Client: The target is a DUF3303 domain-containing protein from a Caldilineaceae bacterium, possibly just one domain of it.

Target sequence: MKFLIVSKPRGSILQNASPEAIQQGKDMIQQGMDKGIIEAAYGLVSGGSVWVVNVDSNESLATWLRRYKFIYVHDVEVTPITDLNDLLDGYISHRS

My starting design, a 93-residue minibinder: SEEEEKEEALDIILDAIFEGVLKLLREREEDINYALDVDIIFDFALEYIETKKGVTISDLGVNEEELREIVKKYLAFIEAFFSQEALRDLANQ

Predicted structure:
């Protein structure tokens, strides 16, 4: 299952972070990509971040969002998404 | 499964570290922009796991060196991605 996640910090972040702390954050993102949980991650130019994540259930998503306490200090919007071609192929098959 | 047990152990450890951070913020009314002390949070997490969760770190499948590395990495994550304002608001709830 794929989800689009928009995350905006409740307050200022990164301004006081050491280079080592920022690098650790990048390494954690890369680990999530290596595990196939994080398909894509982008910074919003206006602030915050956007993620495409792959999980096998709503419960797994809920656990992942809460494990690092991130959801308690960011405003998080979650939208279910699917591959657009797969969605359109399904409509073609249904009308055939 | 072994992976499910490791994830549950990580959840307990991160809870302990996070509670240590909130406790430290409640005790310090000043700015948290200085680096959180790994040793203070490690000592808190070790005690919290035993007294509040009723398990040892060995029951969780980690030794003290491994716990210290988890503390170090998670405090770095908090420093980078958690706002001081949001953490202090949460600590004071």
């Amino acid at each position: 299952m794929k989800f689009l996640i928009v995350s905006k910090p409740r307050g200022s972040i990164l301004q006081n972070a050491s280079p080592e702390a920022i690098q650790q954050g990048k390494d954690m993102i890369q680990q999530g990509m290596d595990k196939g949980i994080i398909e894509a991650a982008y910074g919003l130019v206006s602030g915050g971040s956007v993620w495409v994540v792959n999980v096998d259930s709503n419960e797994s998503l809920a656990t992942w969002l809460r494990r690092y306490k991130f959801i308690y200090v960011h405003d998080v919007e979650v939208t279910p998404i699917t591959d657009l071609n797969d969605l359109l192929d399904g409509y073609i098959s249904h009308r055939s | 499964s072994e992976e499910e047990e490791k994830e549950e152990a990580l959840d307990i450890i991160l809870d302990a570290i996070f509670e240590g951070v909130l406790k430290l913020l409640r005790e310090r009314e000043e700015d948290i922009n200085y680096a959180l002390d790994v040793d203070i949070i490690f000592d808190f997490a070790l005690e919290y796991i035993e007294t509040k969760k009723g398990v040892t770190i060995s029951d969780l499948g980690v030794n003290e060196e491994e716990l210290r590395e988890i503390v170090k990495k998670y405090l770095a994550f908090i420093e980078a991605f958690f706002s001081q304002e949001a953490l202090r608001d949460l600590a004071n709830q």

Where does it sit?

Consultant: On the target's loop around R10 to S18, the helix that follows, and the stretch from R67 to H74. Every structure and outcome here is computed rather than measured, with each design judged at its predicted interface. We compare each variant with the template, the best design so far.

Client: Binder A86, in helix 4, rests against target R10 and V73. Does A86I confer improved recognition of the target?

Consultant: No, predicted recognition worsens sharply, and the binder has no reliable placement. Alanine probably fits a space too tight for branched isoleucine.

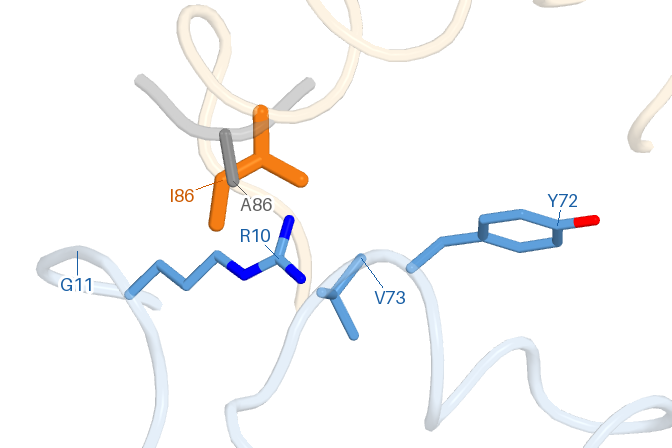
A86I near target R10, G11, Y72 and V73, with the old side chain gray, the new one orange and target residues blue. Dashes in these pictures mark polar contacts in a single prediction; the text counts only contacts that most of the models share.

Client: Binder L14, in helix 1, touches target R67 and Y68. If L14I were made, would binding suffer?

Consultant: No, predicted binding improves. I14 lies against target Y68 and K69, binder L10 shifts from target R67 to Y68, and binder L87 reaches target V73. Isoleucine is similarly hydrophobic but branches nearer the backbone, which may fit this surface better. L14I enters the template.

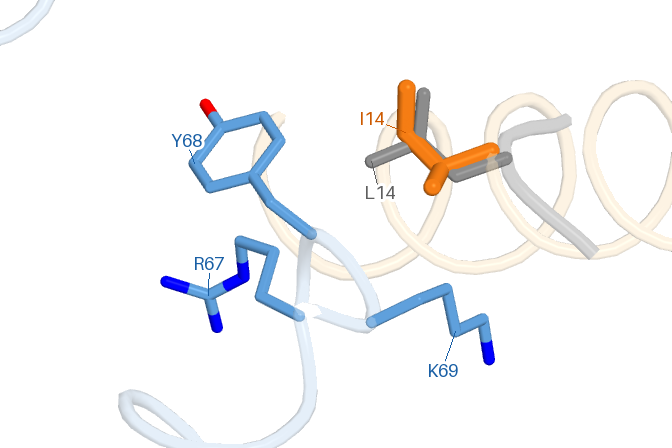
L14I with target R67, Y68 and K69.

Client: Binder F82, in the loop after helix 3, contacts target K69, F70 and V73. Is complex formation favoured or disfavoured by F82S?

Consultant: Strongly disfavoured, in the prediction. Serine only grazes target I13 and V73. Binder L90 finds target Y72, but binder L10 and I14 leave Y68, and binder A80 loses its backbone hydrogen bond to target L14. A small polar group probably leaves a hydrophobic space unfilled.

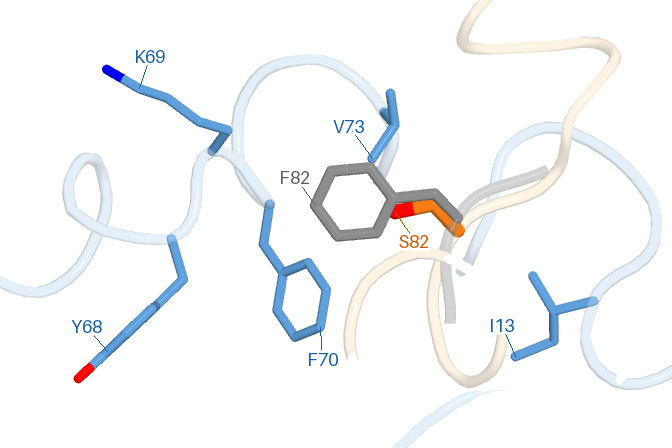
F82S with target I13, K69, F70 and V73.

Client: Binder I14 touches target Y68 and K69, while F44, in helix 2, has no lasting contact with the target. Does I14N/F44Y lose or gain affinity?

Consultant: It loses predicted affinity. Neither new residue holds a contact, binder L10 leaves target Y68, and binder E79 loses target A17 and its hydrogen bond to the S18 backbone. Polar asparagine on a nonpolar patch is the likelier cause, though the replacements are not separated.

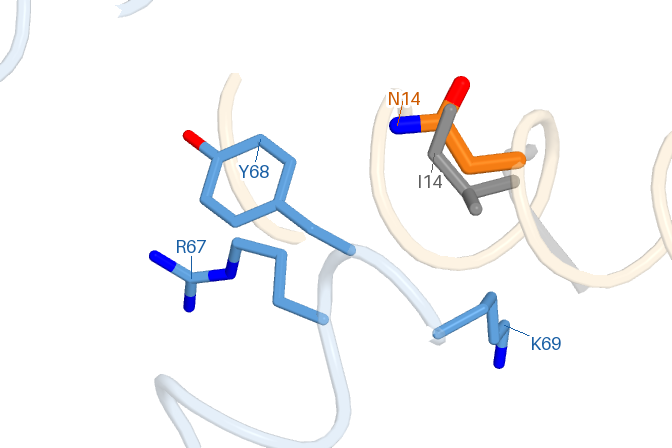
I14N with target R67, Y68 and K69.

Client: Binder F81, in helix 3, touches target L14 and G25 and makes a backbone hydrogen bond to H74, while F82 meets target K69, F70 and V73. Does F81R/F82T make a weaker binder?

Consultant: Yes, much weaker by prediction, with no dependable arrangement of the complex. Exchanging both rings for charged or polar groups plausibly removes much of the hydrophobic contact, but neither replacement can be singled out.

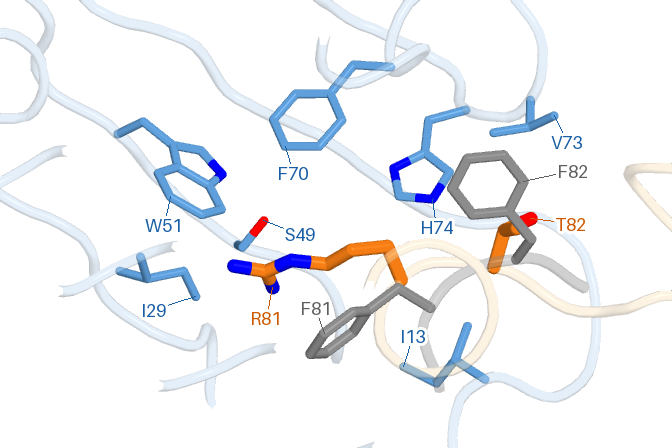
F81R/F82T with target I13, I29, W51, F70, V73 and H74.

Client: Binder K73, in helix 3, lies against target Q24, and F81 against target L14 and G25. Does K73N/F81N represent an improvement?

Consultant: No, a large predicted regression, and the binder's position becomes uncertain. Asparagine is probably too small and polar to stand in for the ring at 81, although K73N may contribute.

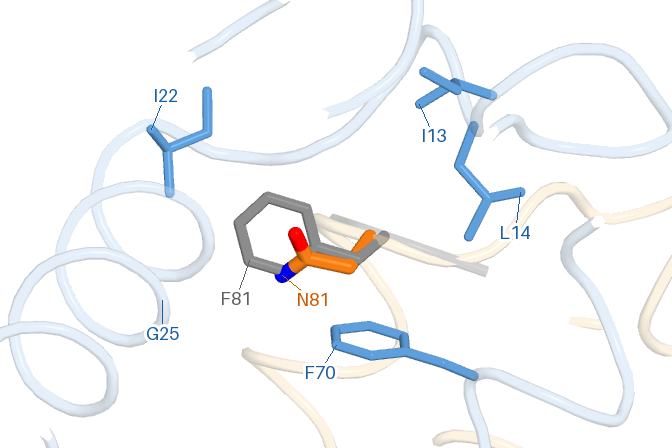
F81N with target I13, L14, I22, G25 and F70.

Client: Binder Y74, in helix 3, leans on target Y68 and hydrogen-bonds to its backbone. Does Y74E improve recognition?

Consultant: No, computed recognition is far worse, and no credible complex emerges. Glutamate lacks the aromatic surface and, when charged, cannot donate a hydrogen bond as tyrosine's hydroxyl can. Either loss could matter.

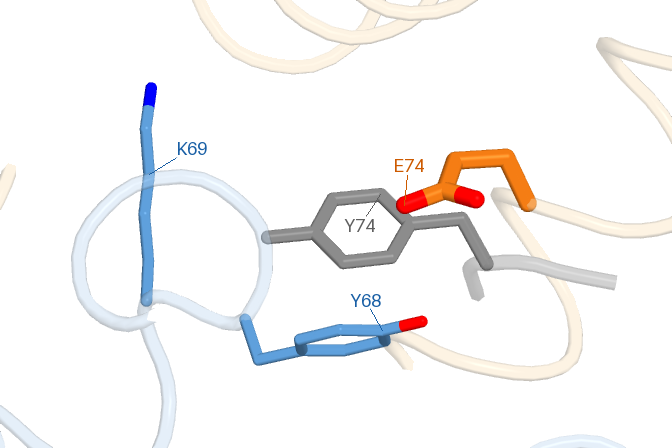
Y74E with target Y68 and K69.

Client: If Y74D were made at that same contact with target Y68, would binding suffer?

Consultant: Yes, predicted binding suffers badly, again without a trustworthy placement. Both acids fare poorly despite nearby target K69, suggesting that opposite charge cannot substitute for tyrosine's fit.

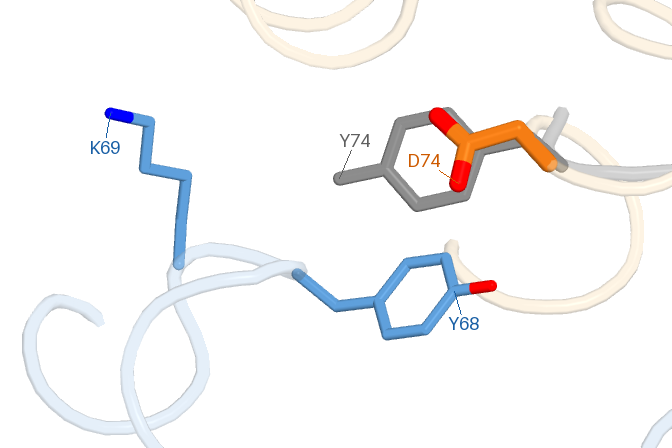
Y74D with target Y68 and K69.

Client: Binder I14 meets target Y68 and K69, and binder F81 meets target L14, G25 and H74. Is complex formation favoured or disfavoured by I14E/F81Q?

Consultant: Heavily disfavoured in the model, which cannot settle where the binder sits. Both hydrophobic contacts turn polar at once. Arginine, asparagine and glutamine at 81 all accompany large predicted losses, though always alongside another replacement.

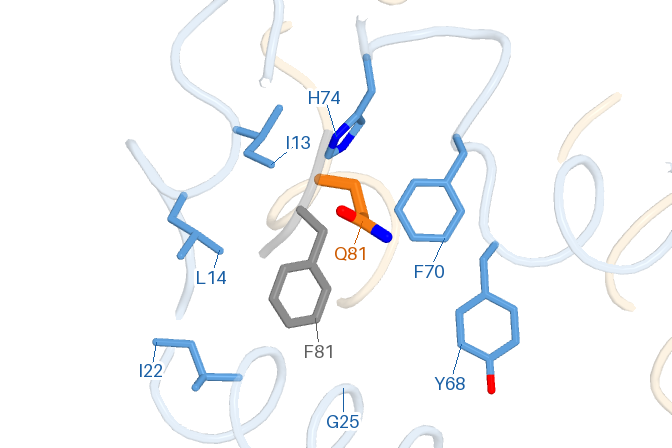
I14E/F81Q shown at F81Q, with target I13, L14, G25, F70 and H74.

Client: Binder F18, in helix 1, rests on target K69, and L87, in helix 4, on target V73. Does F18L/L87R lose or gain affinity?

Consultant: It loses a great deal of predicted affinity, and its docking is unresolved. Leucine may cover the lysine's chain less well than a ring, or arginine may sit poorly beside nonpolar valine. The pair cannot tell us which.

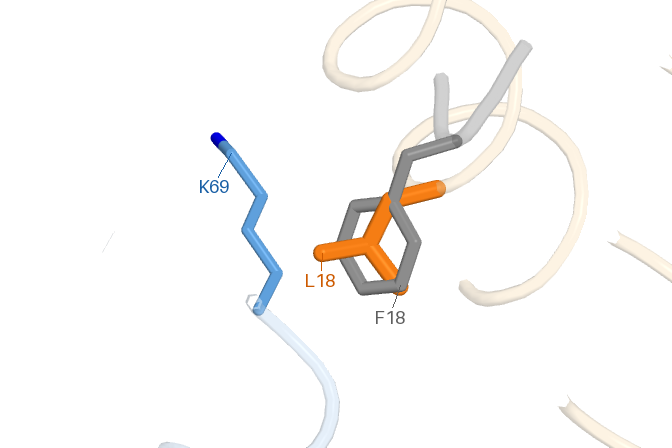
F18L with target K69.

Client: Binder D11, in helix 1, forms a salt bridge with target R67. Binder A80, in helix 3, touches target A21 and shares a backbone hydrogen bond with target L14. Does D11A/A80F make a weaker binder?

Consultant: Not weaker, just about equivalent in the prediction. A11 touches R67 without the salt bridge, and F80 reaches target L14, I22, G25 and I29. Binder F77 gains target W64 and binder F81 gains W51 and F70, while binder L10, I14 and K73 lose target Y68, K69 and Q24 respectively. Gains and losses may cancel. The template stays.

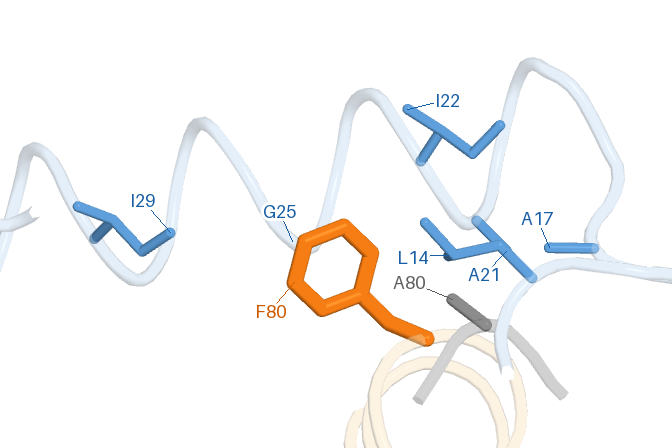
A80F with target L14, A21, I22, G25 and I29.

Client: Binder E7, in helix 1, forms a salt bridge with target R67. Binder E79, in helix 3, touches target A17 and A21 and hydrogen-bonds to the S18 backbone. Is E7K/E79K an improvement?

Consultant: No, a predicted regression. K7 still touches R67 but now carries the same charge, and K79 only brushes target L14 and A17. Lysine can neither pair with arginine nor accept a hydrogen bond as glutamate does, so either reversal could be responsible.

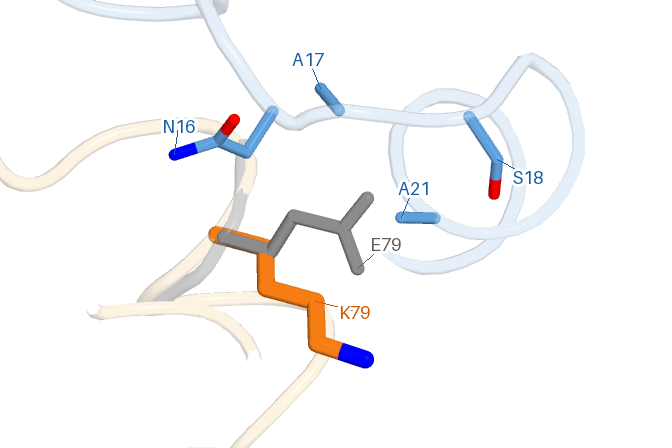
E79K with target N16, A17, S18 and A21.

Client: Binder E85, in helix 4, only skims target G11 and S12. Does E85R confer improved recognition?

Consultant: No, predicted recognition worsens greatly. Arginine makes no persistent contact, and binder A80 loses its backbone hydrogen bond to target L14. Positive charge near target R10 might be unwelcome, but the contacts do not explain so large an effect.

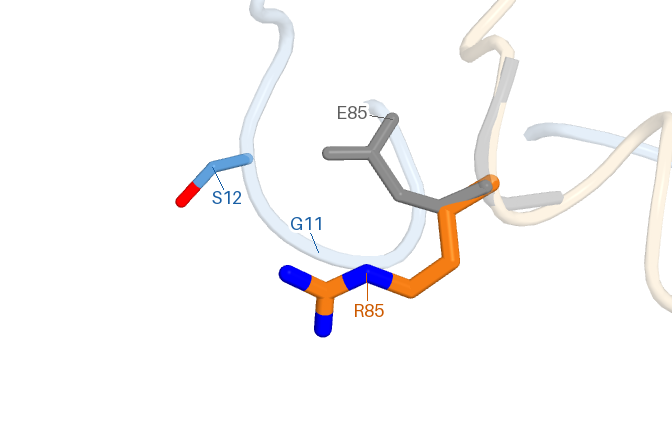
E85R with target G11 and S12.

Client: With binder E7 paired to target R67, and E85 skimming target G11 and S12, would binding suffer under E7D/E85A?

Consultant: No, it is predicted to hold roughly steady. D7 keeps the salt bridge, A85 stays clear of the target, and binder E79 gains a hydrogen bond to target S18. The trouble with E85R therefore seems to lie in adding arginine more than in removing glutamate. The template is unchanged.

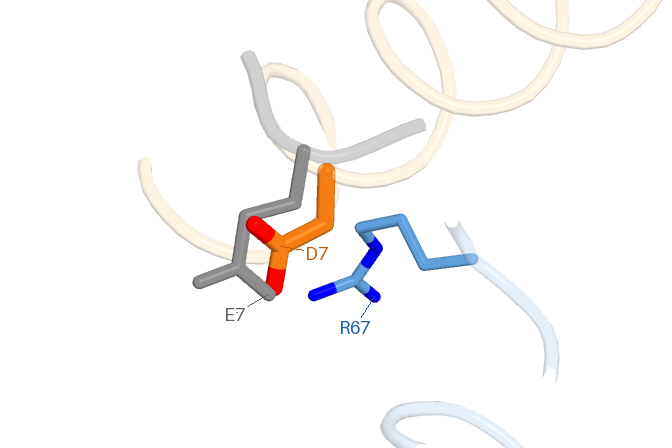
E7D with target R67.

Client: Binder A76, in helix 3, touches target A21 and Q24, and F82 touches target K69, F70 and V73. Is complex formation favoured or disfavoured by A76L/F82M?

Consultant: Favoured, the prediction says. L76 keeps its neighbours and adds target E20, while M82 retains K69 and V73. Binder F81 picks up target F70 and binder E79 hydrogen-bonds to target S18, though binder A80 loses its backbone bond to target L14. Leucine may cover more of the target helix while methionine preserves the nonpolar bulk that serine lacks. The credit is shared, and both join L14I in the template.

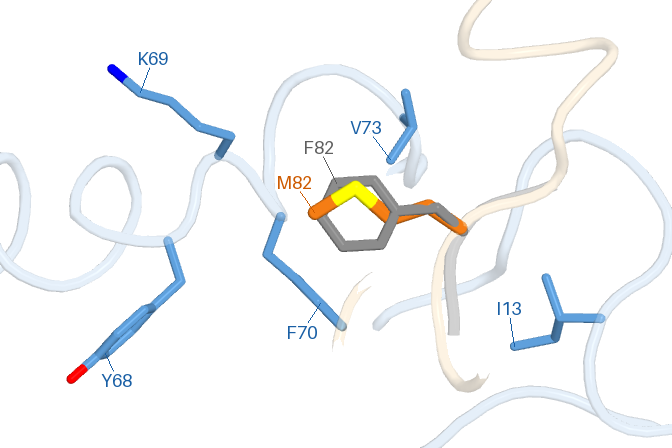
F82M with target I13, K69, F70 and V73.

Client: Binder L76 now spans target E20, A21 and Q24. Does L76R lose or gain affinity?

Consultant: It loses predicted affinity by a wide margin. Arginine touches A21 and Q24 but forms no salt bridge with E20. New contacts from binder K73 to target Q24 and binder F77 to target F70 do not compensate. This spot seems to prefer a nonpolar side chain, despite the neighbouring acid.

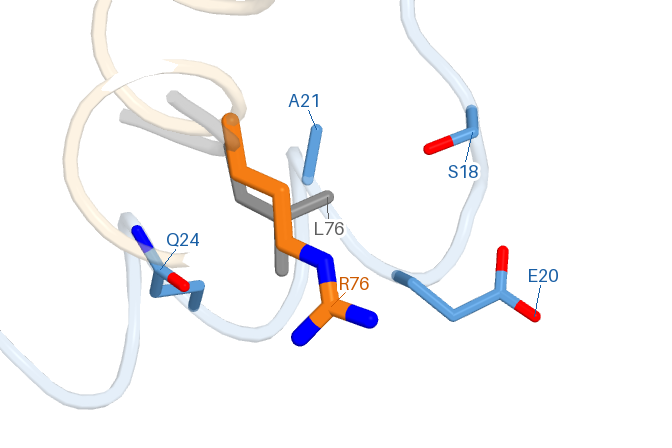
L76R with target S18, E20, A21 and Q24.

Client: Binder D11 has its salt bridge to target R67. Does D11E make a weaker binder?

Consultant: Not weaker, just comparable, as modelled. E11 keeps no regular contact, and binder E7 no longer lies snugly against R67. Together with D11A/A80F, this suggests that the bridge from 11 contributes little. The template keeps D11.

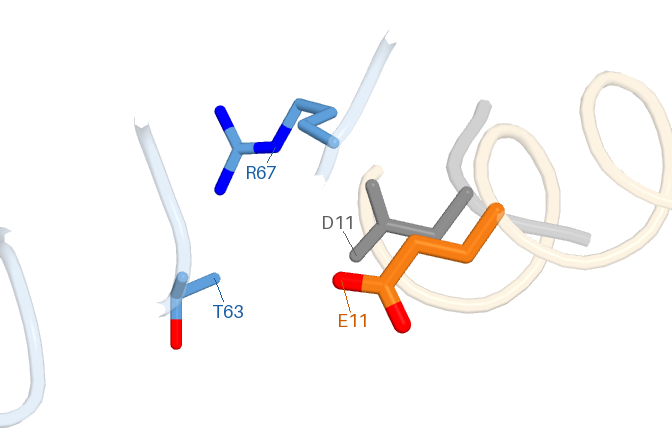
D11E with target T63 and R67.

Client: Binder I14 lies on target Y68 and K69, and binder F18 on K69. Does I14T/F18H represent an improvement?

Consultant: No, a steep predicted regression. H18 still meets K69, but T14 merely grazes target R67. Binder L10 leaves target Y68, binder Y74 loses its hydrogen bond there, and binder F81 leaves target F70. Binder K72 and L90 gain target E20 and Y72, respectively. More polar side chains probably loosen helix 1, though their shares are unknown.

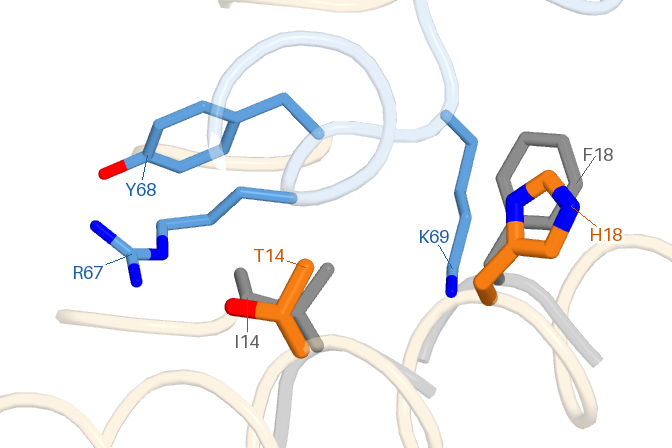
I14T/F18H with target R67, Y68 and K69.

Client: Which design comes out best overall?

Consultant: L14I/A76L/F82M, whose predicted binding is far better than the starting design's, with a confidently modelled interface.

Final sequence: SEEEEKEEALDIIIDAIFEGVLKLLREREEDINYALDVDIIFDFALEYIETKKGVTISDLGVNEEELREIVKKYLLFIEAFMSQEALRDLANQ

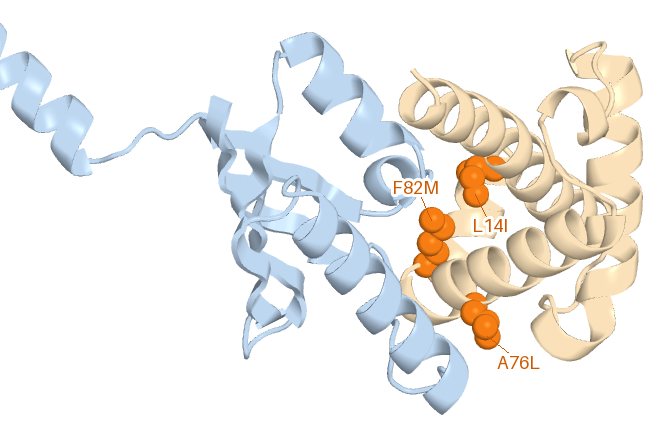
The final complex, with the target pale blue, the binder pale orange and the side chains that differ from the start as orange spheres.

Client: What does this target want from a binder?

Consultant: The predictions favor a hydrophobic centre. Around target Y68 and K69, that means isoleucine at binder 14 and tyrosine at 74, probably supported by F18. Against the target helix, they favor leucine at binder 76 and appear to favor phenylalanine at 81. Near target V73, binder 82 suits a large nonpolar residue such as methionine, 86 suits small alanine, and 87 is best left as leucine.

At the edges, they favor keeping an acid at binder 7 for target R67 and glutamate at 79 for target S18, though that evidence comes from paired replacements. Binder 11 and 80 look more tolerant. On these predictions, avoid acids at binder 74, arginine at 76 or 85, extra bulk at 86, and polar side chains at 14, 81 or 82.